The ferric uptake regulation protein from Clostridia poses a problem of mixed chemistry. At this site, leucine and isoleucine side chains lie among charged and amide groups, spread over helix, strand and loop. A binder has to cover the nonpolar patches without depriving their polar neighbours of hydrogen-bond partners.

The target sequence, which may be one domain of the protein, is: MQTRGQKLTKQRLAIIRVLNESELPLTAEEIFLRVKEGNENTSLATVYRNLKNLVSAGLVVKSGLLDDKVQYRLQSAPHSHNLVCLGCHKVIQLSQCPLDCLTETIGQKEGFTVTEHRMELYGYCTDCGKKTAES

The starting binder is an antibody Fv: VH: QVQLQQPGAELVKPGASVRLSCKASGYTFTRYWIYWVRQRPGQGLQSIGGINPKNGGTNFNERFKTKATLTVDKSSSIAYLQLNSLTSEDSAVYYCTRLKENKIFETYDYWGQGTLVTVSA VL: DIQMTQTTSSLSASLGDRVTISCRASQDIGDYVNWYQQKPDGTVKLLIYYAQLVRSGVSSRFSGSGSGTDYSLTIKNLEQEDIATYFCQQYYSYLLTFGGGTKLEIK

Predicted structure:
Amino acid sequence: MQTRGQKLTKQRLAIIRVLNESELPLTAEEIFLRVKEGNENTSLATVYRNLKNLVSAGLVVKSGLLDDKVQYRLQSAPHSHNLVCLGCHKVIQLSQCPLDCLTETIGQKEGFTVTEHRMELYGYCTDCGKKTAES
Amino acid sequence: QVQLQQPGAELVKPGASVRLSCKASGYTFTRYWIYWVRQRPGQGLQSIGGINPKNGGTNFNERFKTKATLTVDKSSSIAYLQLNSLTSEDSAVYYCTRLKENKIFETYDYWGQGTLVTVSA
Amino acid sequence: DIQMTQTTSSLSASLGDRVTISCRASQDIGDYVNWYQQKPDGTVKLLIYYAQLVRSGVSSRFSGSGSGTDYSLTIKNLEQEDIATYFCQQYYSYLLTFGGGTKLEIK
Repeated sequence: MQTRGQKLTKQRLAIIRVLNESELPLTAEEIFLRVKEGNENTSLATVYRNLKNLVSAGLVVKSGLLDDKVQYRLQSAPHSHNLVCLGCHKVIQLSQCPLDCLTETIGQKEGFTVTEHRMELYGYCTDCGKKTAES
Repeated sequence: QVQLQQPGAELVKPGASVRLSCKASGYTFTRYWIYWVRQRPGQGLQSIGGINPKNGGTNFNERFKTKATLTVDKSSSIAYLQLNSLTSEDSAVYYCTRLKENKIFETYDYWGQGTLVTVSA
Repeated sequence: DIQMTQTTSSLSASLGDRVTISCRASQDIGDYVNWYQQKPDGTVKLLIYYAQLVRSGVSSRFSGSGSGTDYSLTIKNLEQEDIATYFCQQYYSYLLTFGGGTKLEIK
């Protein structure tokens, strides 16, 4: 059983929604203005504090500068998770990370925030008639 | 303007195969997975599987692994669903849809209009 | 597989009404729920994501709520254009699954 994330506060959800619906990274001031347009009563100081927390949690990343101001975007989905058939050579790529719980556990134990990982597993698909397997 | 264009209908005979197309436009084709969703008459929506246009990697609902094959043509921005060994049980509307994903959200944010596949003797 | 259950398959209401469509998951899915609208012509669009976030361009008459296993979509001030079938969908697991749909009709 896999848990995707932590419960998000109303203020953080407002920021994440603004970032999700933007095609471009945004500065804190741009985020603030868009959150206010969505009828959330907030301040620029609150936006900065929540952005700091969201970056620390690995949900938001700093993504460059605009006029010497930091731009932010949502963290990308987990990267490649491939099953490779040794018979027909097809690649099955999982859209979600099967190791999310494990990487969170390892990160907590080692004092480390995991932001990316990659996984490839090799074997045989059902069609290729798997005879012996080391998974 | 993000668009996923699908032909409206396909009529096929039992035992044949059909290849359904989904032409994407208005965005960078290789940045988003394309998923396929089936809807039998009077039924709900059922995910078939998806393909990553960047590298051709796929993810299938287990019950469709032998029925369906997913491919892409990167140069023309077209995703394909091939259905094999058709029976009347495969008569349905088949949608393509784009998966928008990040660490928090996964949504089918744009949908094709669907292709009605009719399998009849 | 995580099963999503919409026990009401059909719902009739009057223009101007407030209606609520329910969806229950077979386990706690942590708000990883989206809602889709399928118009009678077959057109499908995303309305609500992450249980409660209304997609840009979607009428403010739509809202989402719920937690754990129980989620709902609310439509207030019902309009003729809201005639559609509404599907919930979970993305907590690798196999994304939809509810069976609730068809909304206007009396």

Numbering is sequential along each chain. All structures and changes in binding here are computed, not measured. Each trial modifies the reference, the best design so far, and is compared with it.

## Trial 1: VH 103 and VL 50

How does predicted affinity respond to VH K103H with VL Y50I?

Result: Predicted affinity falls sharply. In the reference, VH K103 in CDR-H3 lies against target Q75, and their backbones share a hydrogen bond. VL Y50 in CDR-L2 covers target L8 and L13. Histidine is less flexible than lysine and isoleucine has less reach than tyrosine, so either might spoil the fit. The variant cannot be placed reliably, leaving the cause open.

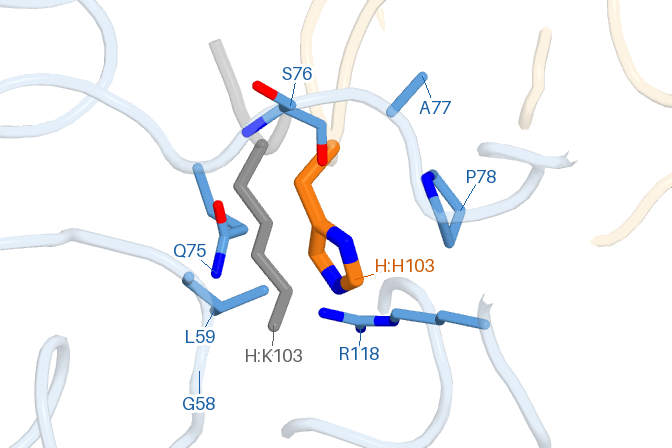
VH K103H near target L59, Q75 and P78, with the old side chain gray, the new one orange and target residues blue. The close-ups each come from a single predicted structure, whose polar contacts are dashed; the text goes by what most predictions agree on, which may be fewer bonds.

## Trial 2: VL 32 and 49

Is VL Y32F with VL Y49L expected to give the target a stronger partner?

Result: No, a weaker one is predicted. VL Y32 in CDR-L1 rests on target R4 and hydrogen-bonds to its backbone, while the framework residue VL Y49 bonds to target N20 and E21. Both changes remove a hydroxyl. Lost hydrogen bonds are a plausible explanation, though there is no dependable model of this complex.

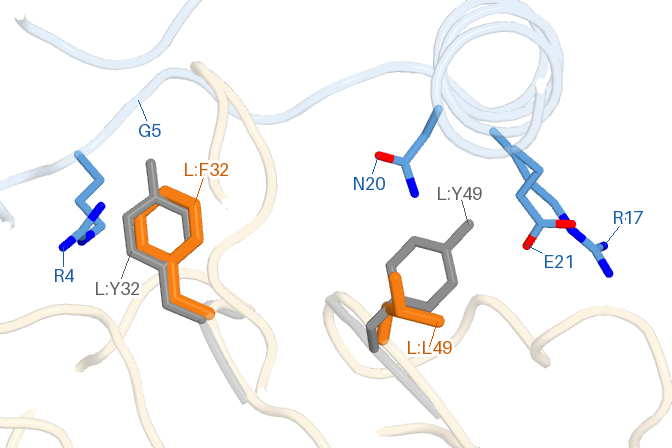
VL Y32F and Y49L, overlaid on the reference pose, near target R4, N20 and E21.

## Trial 3: VL 53 and 94

Is VL L53I with VL Y94G deleterious to predicted binding?

Result: No, it is roughly neutral. At VL 53 in CDR-L2, leucine touches target R17, whereas isoleucine also reaches L13. Glycine at VL 94 in CDR-L3 gives up the tyrosine's packing on target Q96 and P98, and VL S93 loses its backbone bond to Q96. Gain and loss may cancel, or both may be minor.

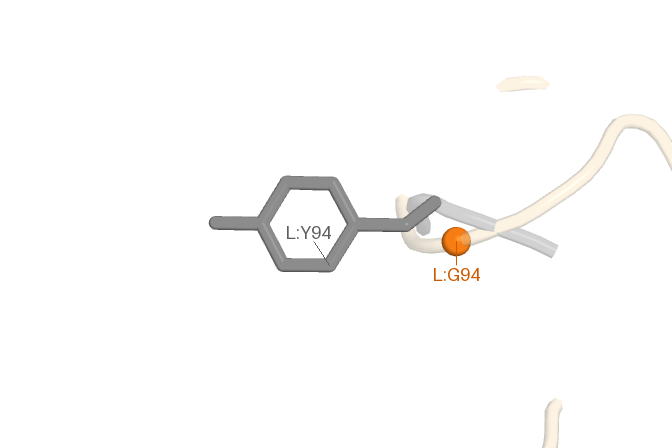
VL Y94G, with the old binder overlaid on the new pose and no target residue near enough to draw.

## Trial 4: VH 55 and 105

How would you characterise the impact of VH N55R with VH F105W on the bound state?

Result: The bound state is predicted to be greatly destabilised. In the reference, VH N55 in CDR-H2 hydrogen-bonds to target Q93, and VH F105 in CDR-H3 sits against target I16, N20 and L74. Both replacements are bulkier, so crowding is possible, but the variant's placement is too uncertain to confirm it.

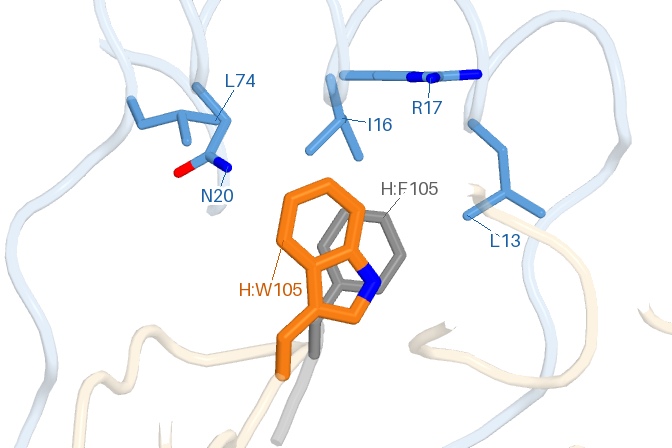
VH F105W near target I16, N20 and L74.

## Trial 5: VL 55 and 56

What is the predicted binding consequence of VL R55E with VL S56D?

Result: Decline, and a large one. In the reference CDR-L2, VL R55 only grazes target E21, while the backbone of VL S56 bonds to it. Two new carboxylates beside that glutamate could repel it. This is an inference from charge, since no trustworthy pose emerges.

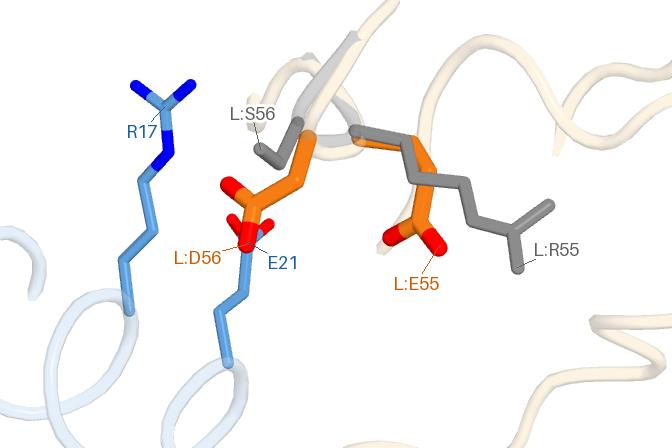
VL R55E and S56D, overlaid on the reference pose, near target R17 and E21.

## Trial 6: VH 103 and 105

What happens to predicted affinity with VH K103I and VH F105I?

Result: Predicted affinity rises sharply. VH I103 keeps the backbone bond and packing with target Q75 and adds L59 and P78, nonpolar neighbours that plausibly suit isoleucine better than lysine. VH I105 retains target N20 but lets go of I16 and L74.

The binder also shifts. VL Y49 settles against target N20, and VL Q52 and L53 against L13, while VH W33, N55 and N59 lose contacts with target Q93 or S95. The benefit could come from either change or from this repositioning. The variant becomes the reference.

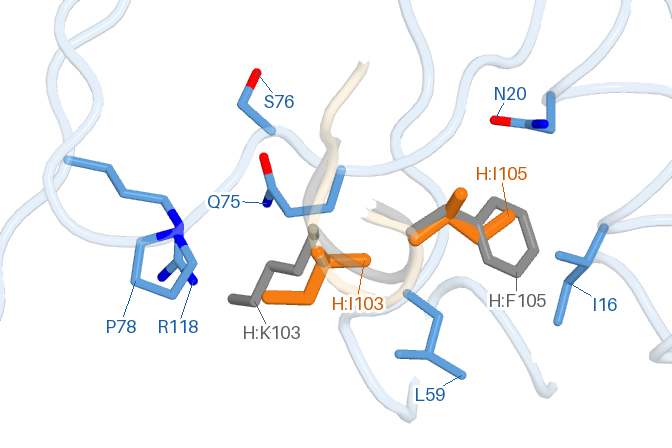
VH K103I and F105I, with the old binder overlaid on the new pose, near target I16, N20, L59, Q75 and P78.

## Trial 7: VH 54 and VL 53

Could you check whether VH K54L with VL L53V makes a stronger predicted partner?

Result: No, an about equivalent one. VH 54 in CDR-H2 only brushes the target as either lysine or leucine. VL V53 still meets target L13 and R17, so a smaller nonpolar group seems adequate. VH R31, R98 and K100 gain polar contacts with target E23, and VL V54 loses its backbone bond to R17. The reference stays.

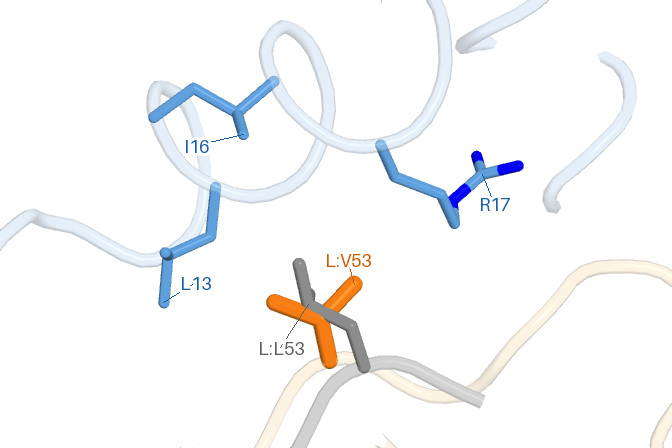
VL L53V near target L13, I16 and R17.

## Trial 8: VL 49 and 53

Is VL Y49F with VL L53V expected to harm binding?

Result: Yes, it is predicted to be deleterious. VL F49 leans on target R17, abandoning the tyrosine's hydrogen bonds and packing with N20 and E21. VL V53 keeps target L13 and R17. VL S56 gains bonds to R17 and E21, but other contacts lapse, including those with target R4 and A77. Since L53V is tolerated in trial 7, the missing hydroxyl is the likelier cause.

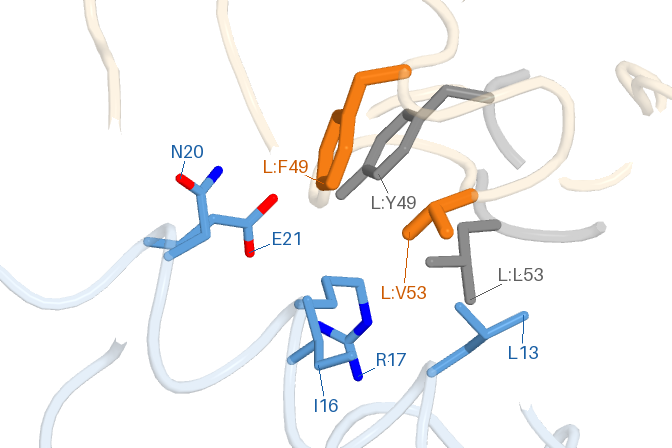
VL Y49F and L53V near target L13, R17, N20 and E21.

## Trial 9: VH 104 and VL 53

What do VH I104L and VL L53N do to the modelled bound state?

Result: It is strongly destabilised. VH L104 in CDR-H3 keeps the isoleucine's contact with target I16 and adds L59. VL N53, however, loses the leucine's packing on target L13 and R17 and only skims the helix. VL Y49 also loses its bond to N20. A polar amide probably suits this nonpolar patch poorly, although VH I104L may contribute.

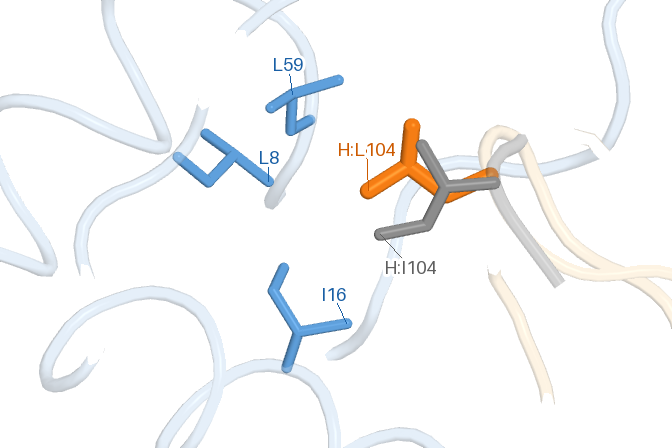
VH I104L near target L8, I16 and L59.

## Trial 10: VH 103 and VL 55

Which word describes the predicted effect on binding of VH I103V with VL R55P?

Result: Decline. Valine, one carbon smaller, keeps target L59 and Q75 but no longer reaches P78. VL 55 makes only glancing contact before and after, yet proline constrains the backbone and may disturb CDR-L2: VL Y49 loses its bond to target E21, and VL L53 comes off R17. Either change could be responsible.

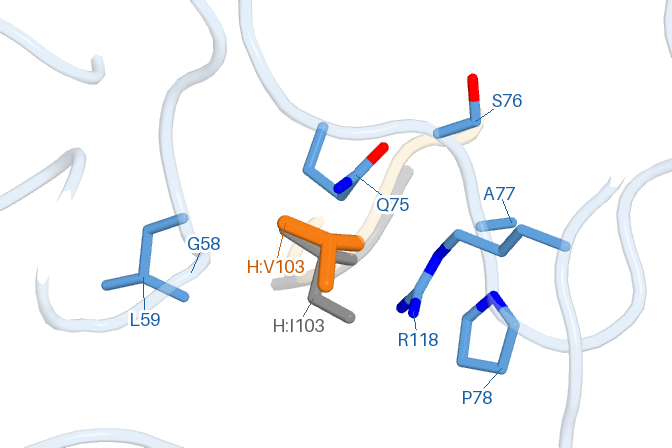
VH I103V near target L59, Q75 and P78.

## Trial 11: VH 104 and VL 56

Describe the predicted affinity after VH I104V and VL S56G.

Result: Predicted affinity holds about steady. VH V104 withdraws from target I16. VL G56 loses the serine's packing on target E21 but keeps the backbone hydrogen bond, which needs no side chain. The contacts of VL D31 with target K7 and VL Y32 with R4 also disappear, so none of these losses seems critical here.

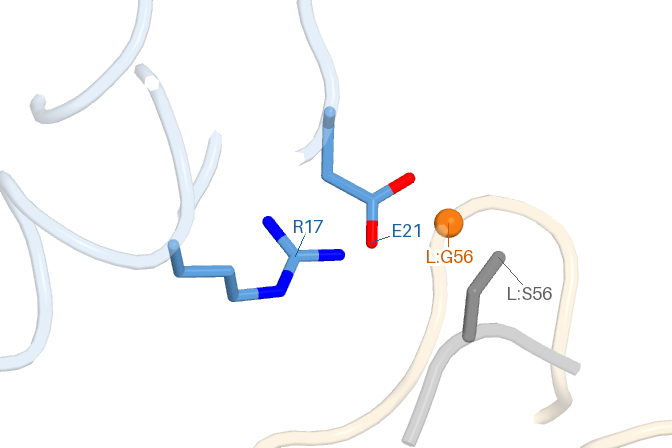
VL S56G near target R17 and E21.

## Trial 12: VL 31 and 49

Would VL D31H with VL Y49R give the target a stronger partner?

Result: No, a much weaker one is predicted. VL H31 in CDR-L1 loses the aspartate's salt bridge to target K7. VL R49 forms a salt bridge with target E21, but gives up the ring's packing and the bond to N20. The binder shifts, and VL L53 leaves target R17. Since the K7 bridge also vanishes in trial 11 at little apparent cost, suspicion falls mainly on Y49R.

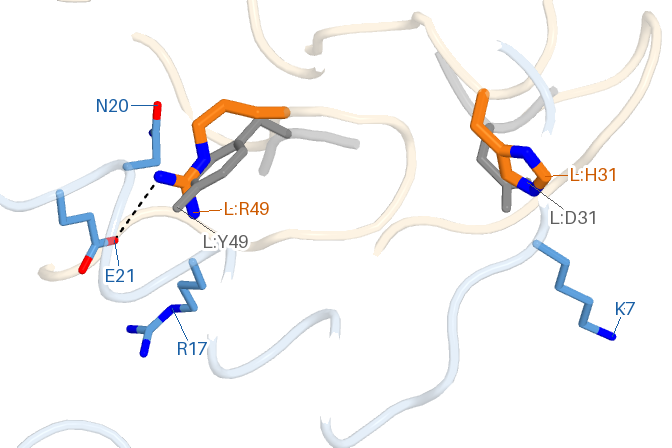
VL D31H and Y49R near target K7, R17, N20 and E21.

## Trial 13: VL 31 and 53

Is VL D31A with VL L53I detrimental to predicted binding?

Result: No, it is advantageous. VL A31 cannot make the salt bridge to target K7, but VL I53 adds target I16 to L13 and R17. VL S56 gains bonds to R17 and E21, while VL V54 loses its backbone bond to R17 and VH E101 leaves A77. Fuller coverage of the helix may explain the gain. However, L53I brings no net benefit in trial 3, with a different companion and reference, so the credit belongs to the pair. This variant becomes the reference.

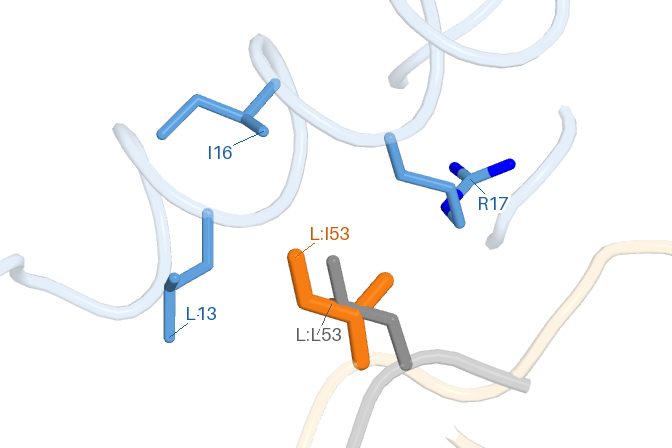
VL L53I near target L13, I16 and R17.

## Trial 14: VL 49 and 56

How do VL Y49F and VL S56T affect the bound state?

Result: The bound state is predicted to be destabilised. VL T56 preserves the serine's bonds to target R17 and E21. VL F49 again trades N20 and E21 for packing on R17. The binder moves, breaking the VH R31 salt bridge to target E23 and the VH N55 bond to S95. As in trial 8, the lost hydroxyl is the probable cause.

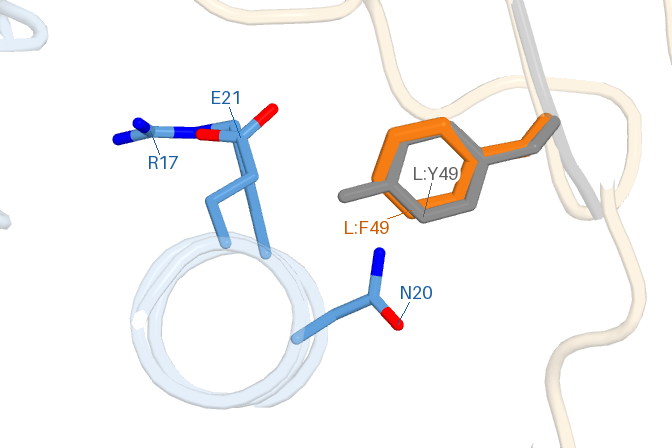
VL Y49F, with the old binder overlaid on the new pose, near target R17, N20 and E21.

## Trial 15: VH 54 and VL 94

Give, the predicted binding consequence of VH K54E with VL Y94E.

Result: None, or nearly so. VH 54 rests on target I92 with either charge, presumably through its methylene groups. VL 94 has no lasting target contact before or after. VH W33 gains a hydrogen bond to target Q93, but the reference stays.

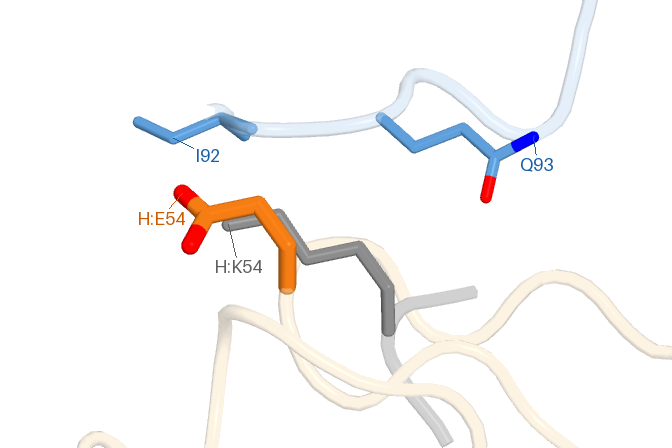
VH K54E near target I92 and Q93.

## What the target wants

The best design comes from trial 13 and carries VH K103I and F105I with VL D31A and L53I. It is predicted to bind far better than the start, with moderate confidence in the modelled interface.

Its sequence is: VH: QVQLQQPGAELVKPGASVRLSCKASGYTFTRYWIYWVRQRPGQGLQSIGGINPKNGGTNFNERFKTKATLTVDKSSSIAYLQLNSLTSEDSAVYYCTRLKENIIIETYDYWGQGTLVTVSA VL: DIQMTQTTSSLSASLGDRVTISCRASQDIGAYVNWYQQKPDGTVKLLIYYAQIVRSGVSSRFSGSGSGTDYSLTIKNLEQEDIATYFCQQYYSYLLTFGGGTKLEIK

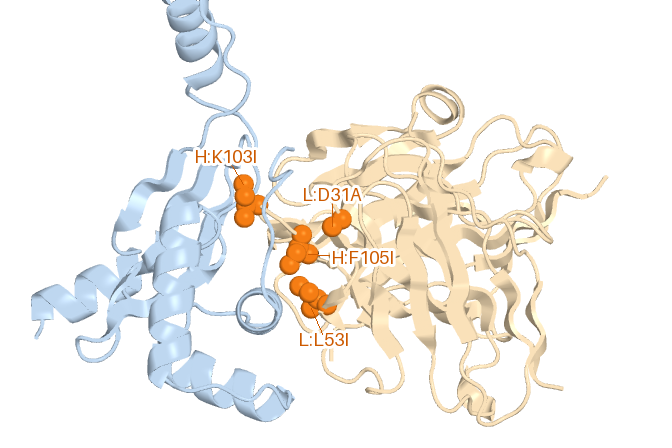
The final complex, with the target pale blue, the binder pale orange and side chains that differ from the start as orange spheres.

The predictions favor an interface carried mainly by CDR-H3 and by CDR-L2 with its neighbouring framework. They favor isoleucine at VH 103, against target L59, Q75 and P78, together with isoleucine at VH 105, against N20. On the target helix, they favor a branched nonpolar side chain at VL 53 for L13, I16 and R17, and tyrosine at VL 49 to pack on and bond with N20 and E21. Every variant lacking that tyrosine fares worse. VL 56 contributes a backbone bond to E21, whereas VH 54 and VL 94 appear tolerant and the K7 salt bridge dispensable.

Because the changes come in pairs, the cautions are inferences. The predictions argue against acidic residues at VL 55 and 56 together, a polar amide at VL 53, added bulk at VH 55 and 105 together, and valine at VH 103 combined with proline at VL 55.